# Editing a nanobody against ribosome-binding factor A

The target is bacterial ribosome-binding factor A.

Target sequence: MARIRIGRLESELTKIITRTISAKLRDKNLAFITIRNLELSNDMSYAKIFYTFIGKMNKKNVQTALEKSSGVFKSEIAKAKFMRKIPNLIFQFDDISEKTRSLDDIFEKIHAEQDKNENT

Starting nanobody, numbered sequentially along its chain: EVQLLESGGGLVQAGDSLRLSCAASGRTSGIRIMGWFRQAPGKEREFVAAINLILGVTYYADSVKGRFTISRDNAKNTVYLQMNSLKPEDTAIYYCAAMESPYSPSSNVVLRFDYWGQGTQVTVSS

Predicted structure:
């Protein structure tokens, strides 16, 4: 495997990060976290992970909880065996609270994903 | 593949209480968050409450905090909304919703709910 496109690696990393949050993490500060995007550096030395959350949790507490969980994330990435070197994880808060509390925004997201039956 | 069925709605007087139930069936093992939304006539659907099914952590809209309580019964795959001190402004169709993934690449959505119930009417008269 001489070369893997960055976009493909970003997609695999995103799947692992989101699955780890759902299945492994028990920190209450991460109960309502949402991952927005992941950007892998060209040399694959770091991955920047953009996140937001709902609730009255303090941004500093959420950030600390993510940083404390970095070992769990890295362990899950290593188990997937699609990368030789595990990137450092950099978590960055993406403040969308003004625009993202509207149900119209949620409706637009559902509509953009189209073809789904709303009941199932 | 996940079906949500609300129950417990009805007509009550201001100051009364009601308890809504939402039973999830189908492939429920991947559901992470369940919540309640409501829509009054002529208004946009609005968030009411959510609960993380694993951790038990809850979150409430400011308009209902202190009056409404969301809870869960994992053995029955059911969440509840206990609504106390009801006001005419609480009159709406209440929808149950469920979410599997903590991933939303769209810039404008904090929580993306994948499954929705048909709704149950709550009417609060003065």
């Amino acid at each position: 495997m001489a070369r893997i496109r960055i976009g493909r690696l970003e997609s695999e990393l995103t799947k692992i990060i989101t699955r780890t949050i759902s299945a492994k993490l028990r920190d209450k500060n991460l109960a309502f976290i949402t991952i927005r995007n992941l950007e892998l550096s060209n040399d694959m030395s770091y991955a920047k992970i953009f996140y937001t959350f709902i609730g009255k949790m303090n941004k500093k507490n959420v950030q600390t909880a993510l940083e404390k969980s970095s070992g769990v994330f890295k362990s899950e990435i290593a188990k997937a065996k699609f990368m030789r070197k595990i990137p450092n994880l950099i978590f960055q808060f993406d403040d969308i609270s003004e625009k993202t509390r509207s149900l119209d925004d949620i409706f637009e997201k559902i509509h953009a994903e189209q073809d789904k039956n709303e009941n199932t | 593949e996940v079906q949500l069925l609300e129950s417990g709605g009805g007509l009550v007087q201001a100051g009364d209480s009601l308890r809504l139930s939402c039973a999830a069936s189908g492939r429920t093992s991947g559901i992470r968050i369940m919540g309640w939304f409501r829509q009054a006539p002529g208004k946009e659907r609005e968030f009411v409450a959510a609960i993380n099914l694993i951790l038990g952590v809850t979150y409430y809209a400011d308009s209902v905090k202190g009056r409404f309580t969301i809870s869960r019964d994992n053995a029955k795959n059911t969440v509840y909304l206990q609504m106390n001190s009801l006001k005419p402004e609480d009159t709406a169709i209440y929808y149950c919703a469920a979410m599997e993934s903590p991933y939303s690449p769209s810039s404008n959505v904090v929580l993306r709910f994948d499954y929705w119930g048909q709704g149950t009417q709550v009417t609060v008269s003065s």

All structures and binding effects described here are computed predictions, not laboratory measurements.

## Round 1: N52Y/S104N

Binder Asn52, in CDR2, hydrogen-bonds to the backbone of target Ala31 and rests against Ala31 and Phe32. Binder Ser104, in CDR3, bonds through its backbone to target Ile35 and Arg36. What happens when both grow?

Prediction: The pair ranks far worse than the starting design, which remains the baseline. The model cannot place the nanobody reliably, and neither edit can be singled out.

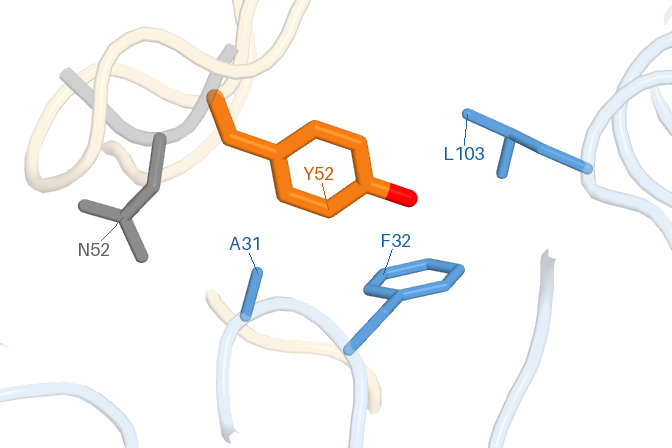
N52Y near target Ala31, Phe32 and Leu103, with the old side chain gray, the new one orange and target residues blue. In every panel, a dashed line is a polar contact in that particular model; some don't hold up in repeat predictions, and the text doesn't count them.

## Round 2: S107M

Binder Ser107, in CDR3, offers target Arg36 only a backbone hydrogen bond. How does a long, nonpolar methionine compare?

Prediction: It ranks better and becomes the baseline. The nanobody shifts, and Met107 lies against target Arg36, Asp94 and Ile96, probably covering surface that serine cannot reach. Binder Pro105 and Arg112 gain contacts, while Val110 and Leu111 each lose one.

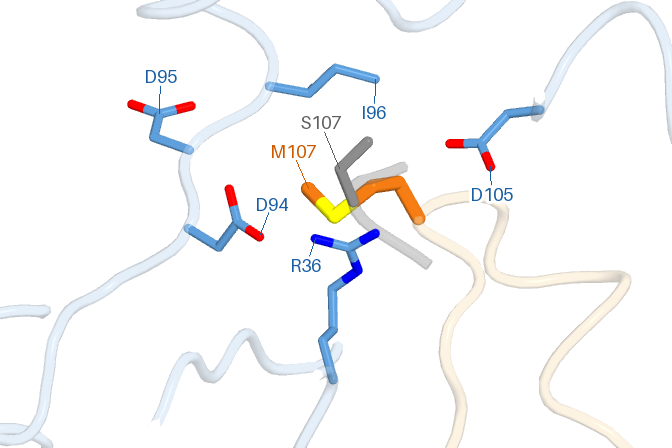
S107M near target Arg36, Asp94 and Ile96, with the old binder overlaid on the new pose.

## Round 3: N52G

Glycine removes the side chain that binder Asn52 sets against target Ala31 and Phe32. Can CDR2 do without it?

Prediction: The design ranks far worse, with no dependable pose. Asparagine's snug fit and its hydrogen bond to the target backbone may anchor this loop.

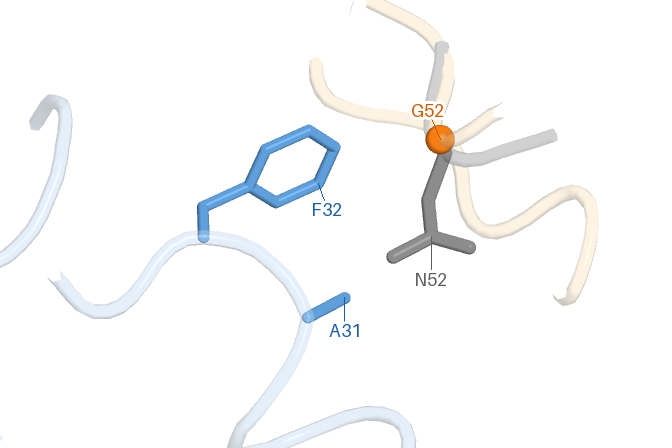
N52G beside target Ala31 and Phe32.

## Round 4: P105W

The backbone of binder Pro105, in CDR3, hydrogen-bonds to target Arg36. What does a broad tryptophan ring do here?

Prediction: Tryptophan ranks far worse. It only grazes Arg36, the hydrogen bond goes, and binder Arg112 leaves target Thr34. Proline's rigid ring probably holds the loop in a useful shape.

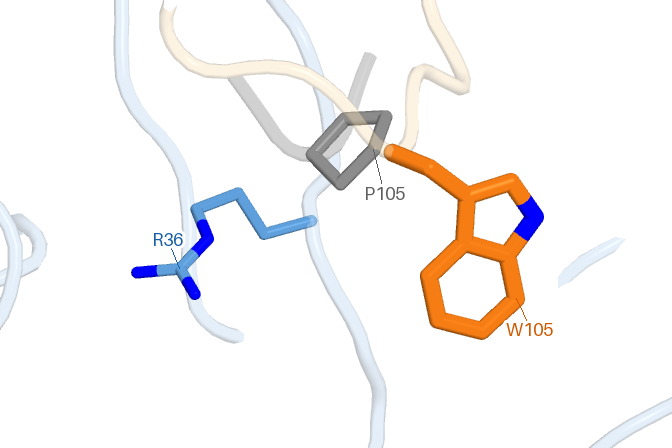
P105W beside target Arg36.

## Round 5: Y103R

Binder Tyr103, in CDR3, lies against target Thr14, Thr18, Ile35 and Arg36. What if a charged chain replaces its ring?

Prediction: The ranking hardly moves, and the baseline stays. Arg103 keeps only the two threonines, suggesting that the ring's other contacts add little.

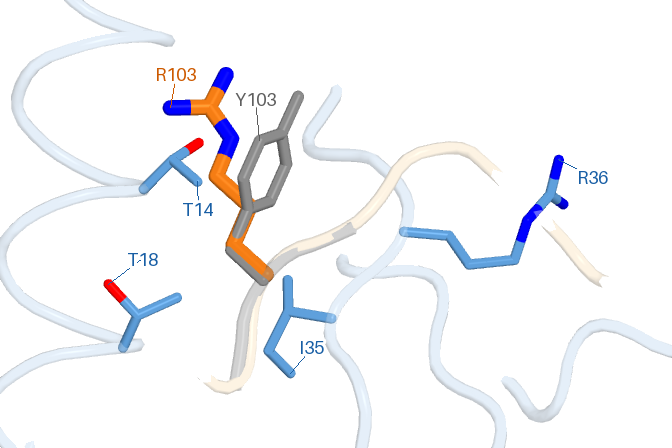
Y103R among target Thr14, Thr18, Ile35 and Arg36.

## Round 6: Y103F/S104G

Binder Tyr103 loses its hydroxyl near target Thr14 and Thr18, and Ser104, paired with target Ile35, loses its side chain. Does the trimming matter?

Prediction: The pair ranks about level with the baseline and is not kept. Phe103 retains all but the Arg36 contact. Gly104 still bonds to Ile35, as a link between two backbones needs no side chain.

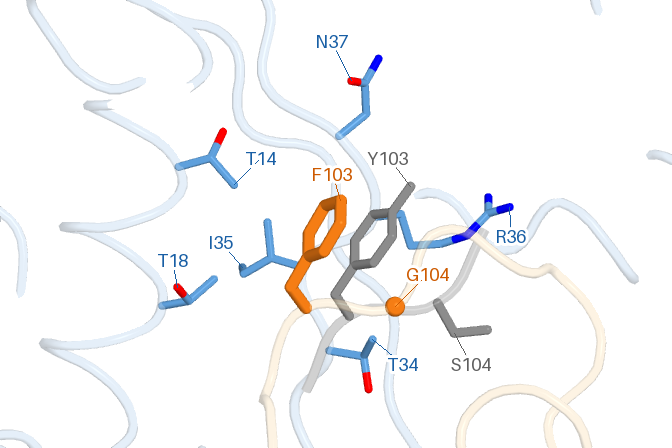
Y103F/S104G near target Thr14, Thr18, Ile35 and Arg36.

## Round 7: N52W/V57W

Binder Asn52 and Val57, both in CDR2, share target Ala31 and Phe32, and Val57 also touches Lys28. How does this patch take two tryptophans?

Prediction: They rank far worse, and no trustworthy pose emerges. Crowding is plausible, though losing Asn52 could be enough.

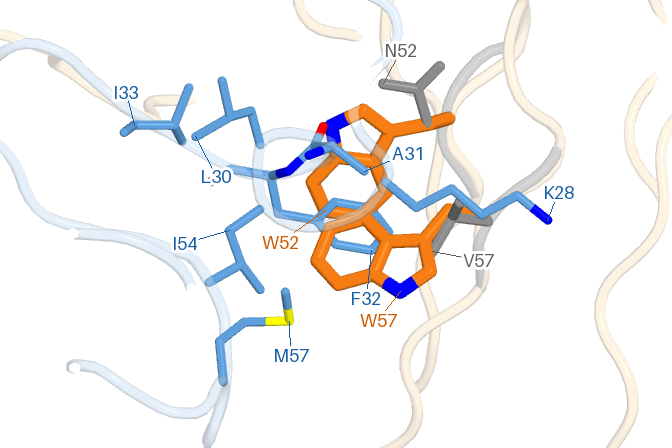
N52W/V57W overlaid on the earlier pose, near target Lys28, Ala31 and Phe32.

## Round 8: N52Y/Y103D

Tyrosine replaces binder Asn52 at target Ala31 and Phe32, while aspartate replaces binder Tyr103 at target Thr14, Thr18, Ile35 and Arg36. Does an acid near that arginine change the picture?

Prediction: This combination ranks far worse, with its placement uncertain. Every design lacking Asn52 has fared this way, so we learn little about aspartate.

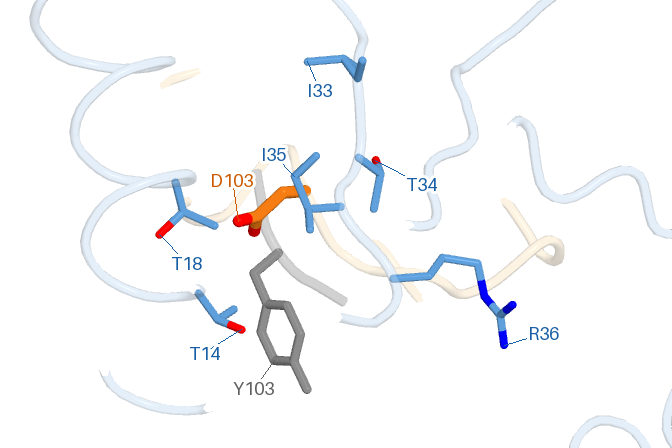
Y103D overlaid on the earlier pose, near target Thr14, Thr18, Ile35 and Arg36.

## Round 9: V57I

Binder Val57 touches target Lys28, Ala31 and Phe32. What is one more carbon worth?

Prediction: The ranking is essentially unchanged, so valine stays. Isoleucine meets the same residues, and either branched, nonpolar side chain seems to cover the patch.

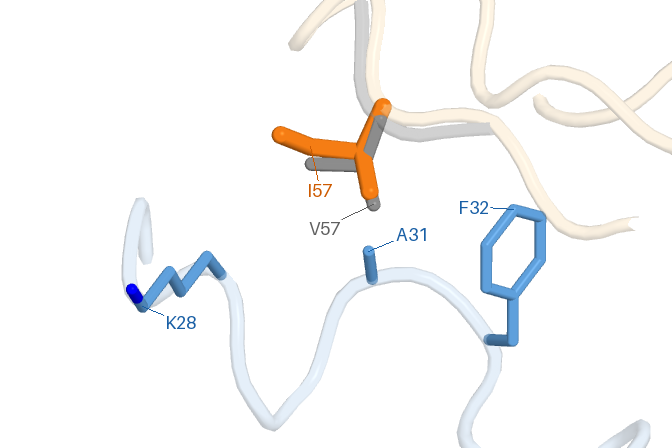
V57I against target Lys28, Ala31 and Phe32.

## Round 10: N52Y

Now tyrosine alone replaces binder Asn52, the hydrogen-bond partner of target Ala31. How does it fare unaccompanied?

Prediction: It ranks far worse, again without a reliable pose, which could account for rounds 1 and 8. Since both shrinking and enlarging the residue cost so much, the site probably needs asparagine's particular size and polarity.

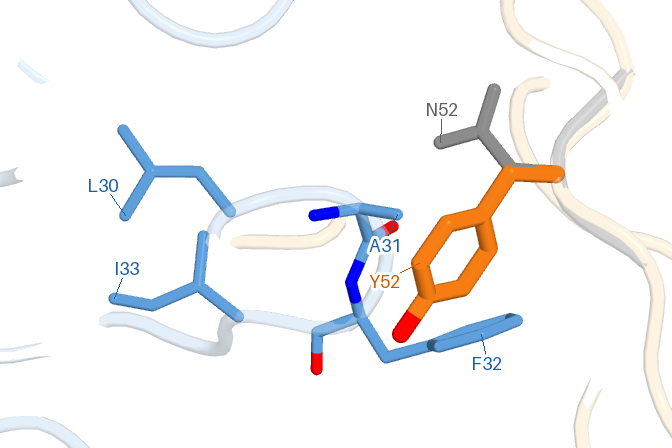
N52Y overlaid on the earlier pose, near target Ala31 and Phe32.

## Round 11: I54R/Y103R

Binder Ile54, in CDR2, leans on target Arg26, and binder Tyr103 covers target Thr14, Thr18, Ile35 and Arg36. What follows when both become arginine?

Prediction: The pair ranks better, and both edits enter the baseline. Arg54 hydrogen-bonds to the backbone of target Ile21, Ser22 and Leu25 and touches Ala23. Arg103 keeps all but the Arg36 contact.

Y103R alone was neutral, so Arg54 is the likelier source of the gain. Backbone carbonyls at a helix end suit arginine's hydrogen-bond donors, apparently enough to outweigh repulsion from target Arg26.

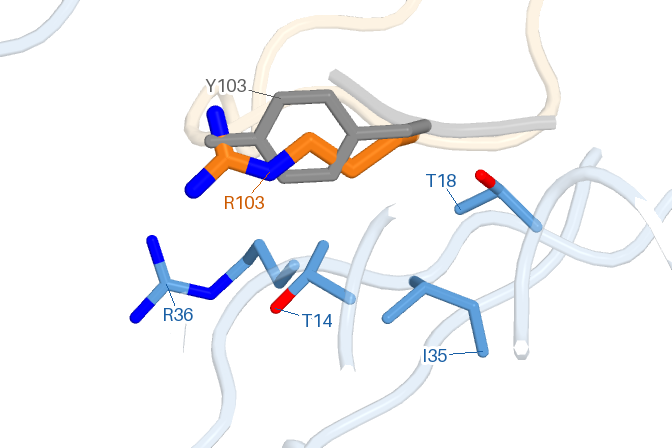
Y103R near target Thr14, Thr18, Ile35 and Arg36.

## Round 12: M107S

Binder Met107 now rests on target Arg36, Asp94 and Ser97. With the arginines in place, can it return to serine?

Prediction: The reversal ranks far worse. Ser107 holds no lasting contact, the pose moves, and binder Pro102 loses target Ile21 and its backbone bond to Ile35. Methionine seems to steady CDR3 beyond its own site.

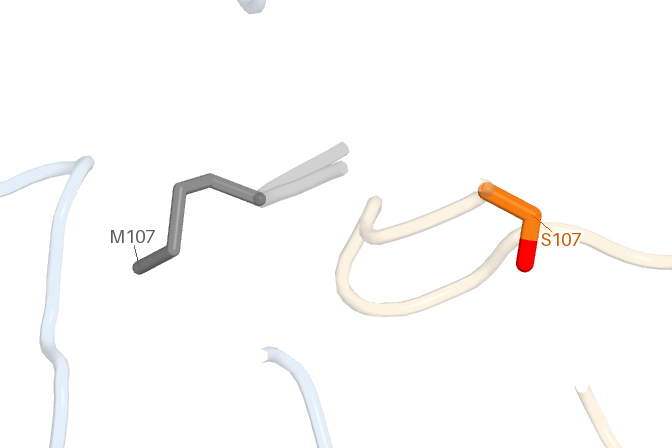
M107S with the old binder overlaid on the new pose and no target residue near enough to draw.

## Round 13: I33A/M107S

Binder Ile33, in CDR1, touches target Phe32, and binder Met107 touches target Arg36, Asp94 and Ser97. What if both shrink?

Prediction: Together they rank far worse. Ala33 still reaches Phe32, but Ser107 only brushes Arg36, and CDR2 trades several contacts as the pose shifts. M107S is costly alone, so alanine's share is unknown.

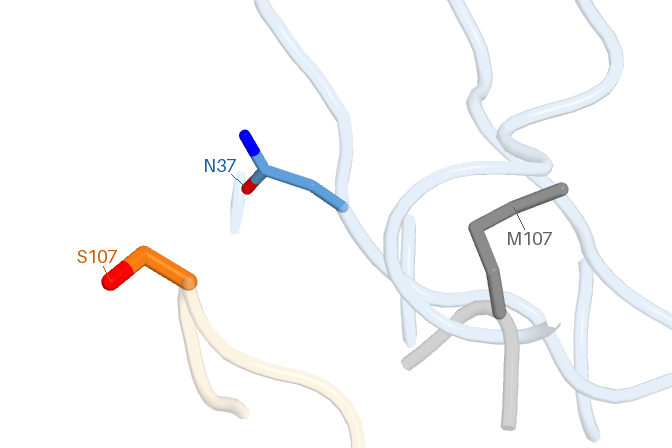
M107S near target Asn37, with the old binder overlaid on the new pose.

## Round 14: R103S/N108Y

In CDR3, binder Arg103 lies on target Thr14, Thr18 and Ile35, while binder Asn108 skims target Asp105. What comes of moving bulk from one to the other?

Prediction: The result ranks far worse. Both new residues make only glancing contact, and in the shifted pose binder Pro102 and Ser104 lose their backbone bonds to target Ile35. That loss may explain the drop, but either edit could cause it.

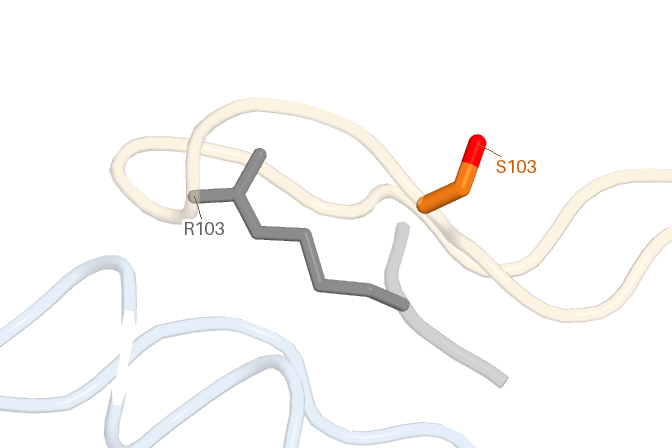
R103S with the old binder overlaid on the new pose and no target residue near enough to draw.

## Round 15: Y59R/M107P

Binder Tyr59, in CDR2, covers target Phe32, Ile54 and Gly55 and bonds to the Lys56 backbone. Binder Met107 meets target Arg36, Asp94 and Ser97. Can arginine and proline fill these roles?

Prediction: This design ranks far worse. Arg59 touches target Phe32 and Met57 but lacks the hydrogen bond, and Pro107 scarcely reaches target Arg36 and Asn37. Lost packing at either site could be responsible.

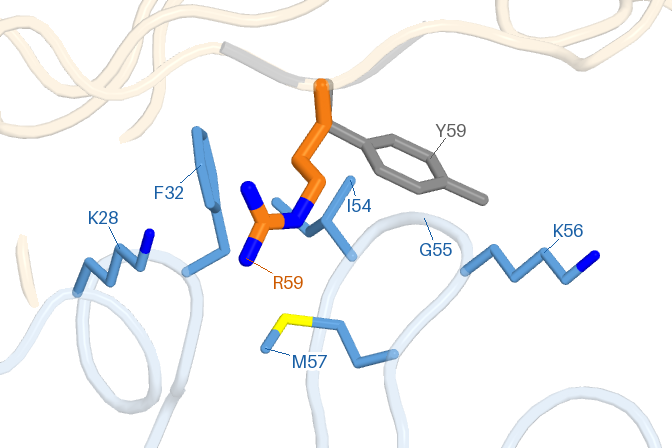
Y59R near target Phe32, Ile54, Gly55, Lys56 and Met57.

## Round 16: R103Y/R112F

Binder Arg103 contacts target Thr14, Thr18 and Ile35, and binder Arg112, also in CDR3, contacts target Thr34. How do two aromatic rings compare?

Prediction: They rank about the same, leaving the baseline in place. Tyr103 keeps Thr14 and Ile35, and Phe112 adds target Thr52 and Ile54. Binder Tyr59 and Met107 each lose a contact, perhaps offsetting the new packing.

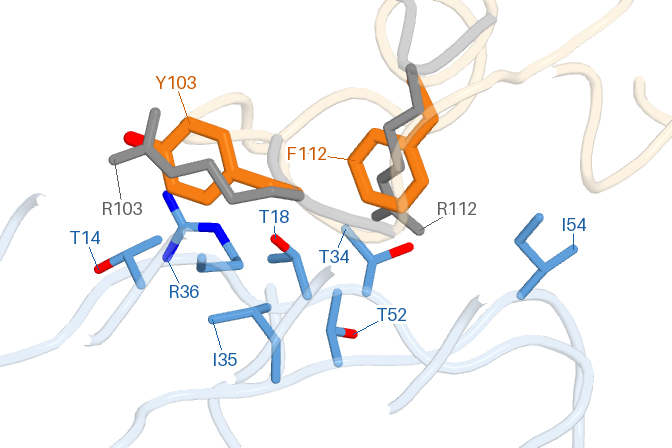
R103Y/R112F near target Thr14, Thr34, Ile35, Thr52 and Ile54.

## Round 17: R54E/L55F

Binder Arg54 bonds to the target backbone at Ile21, Ser22 and Leu25, close to positive Arg26. Its neighbor Leu55 touches target Arg26 and Ala31. What do an opposite charge and a larger ring bring?

Prediction: The pair ranks far worse. Glu54 forms a salt bridge with Arg26, and Phe55 lies along target Arg26, Asp27 and Lys28. However, glutamate cannot donate arginine's hydrogen bonds, and binder Arg32 loses its own. Those losses probably outweigh the salt bridge, though the edits are not separated.

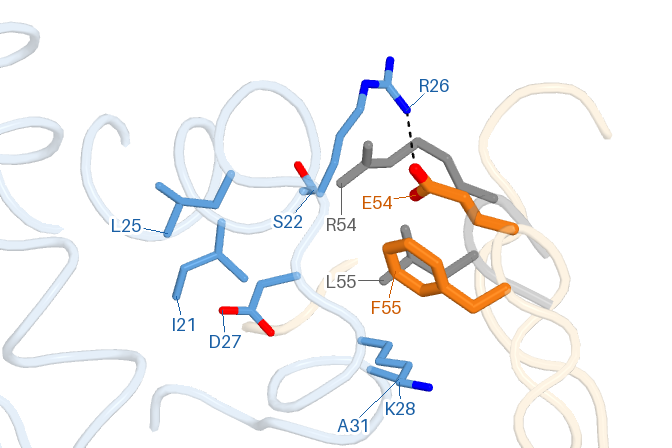
R54E/L55F near target Ile21, Ser22, Leu25, Arg26, Asp27 and Lys28.

## Round 18: R32H/R103N

Binder Arg32, in CDR1, bonds to the backbone of target Leu30, Ala31 and Ile33. Binder Arg103 lies on target Thr14, Thr18 and Ile35. What happens with shorter residues at both?

Prediction: The design ranks better and becomes the baseline. His32 touches only target Ser22, and Asn103 only target Thr18, so their contacts do not explain the gain. Elsewhere, binder Arg54 gains target Lys24, Pro102 gains Ser22, and Arg112 hydrogen-bonds to Thr34. The interface may settle more closely, but neither edit can claim the credit.

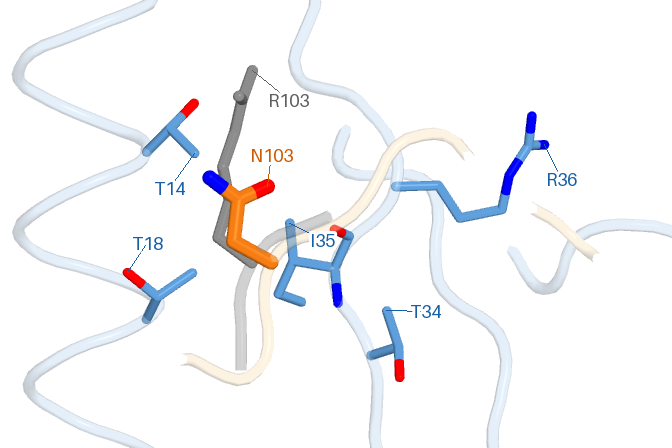
R103N near target Thr14, Thr18 and Ile35.

## What this target wants from a binder

The best design overall carries R32H/I54R/Y103N/S107M. It ranks far better than the start, with a confidently predicted interface.

Final sequence: EVQLLESGGGLVQAGDSLRLSCAASGRTSGIHIMGWFRQAPGKEREFVAAINLRLGVTYYADSVKGRFTISRDNAKNTVYLQMNSLKPEDTAIYYCAAMESPNSPSMNVVLRFDYWGQGTQVTVSS

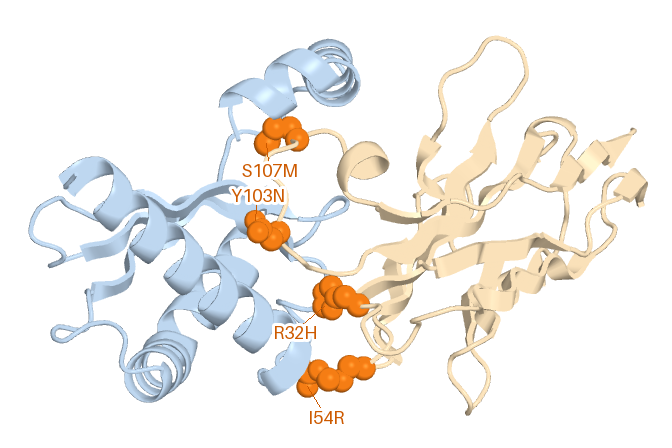
The final complex, with the target pale blue, the binder pale orange and side chains changed from the start as orange spheres.

In CDR2, the predictions favor Asn52 at target Ala31 and Phe32, with valine or isoleucine at binder position 57. They also appear to favor Arg54 donating hydrogen bonds to the end of the target helix. Binder Tyr59 covers target Phe32 and Ile54, though it was never changed alone.

In CDR3, they favor preserving the backbone bonds from Pro102 and Ser104 to target Ile35, a rigid Pro105, and a long, nonpolar Met107 against target Arg36 and Asp94. Binder position 103 accepts varied side chains, although serine and aspartate appeared only in poorly ranked pairs.

The predictions argue against replacing binder Asn52, putting tryptophan at 105 or shortening Met107. They also caution against trading hydrogen bonds to the target backbone for a salt bridge with its Arg26.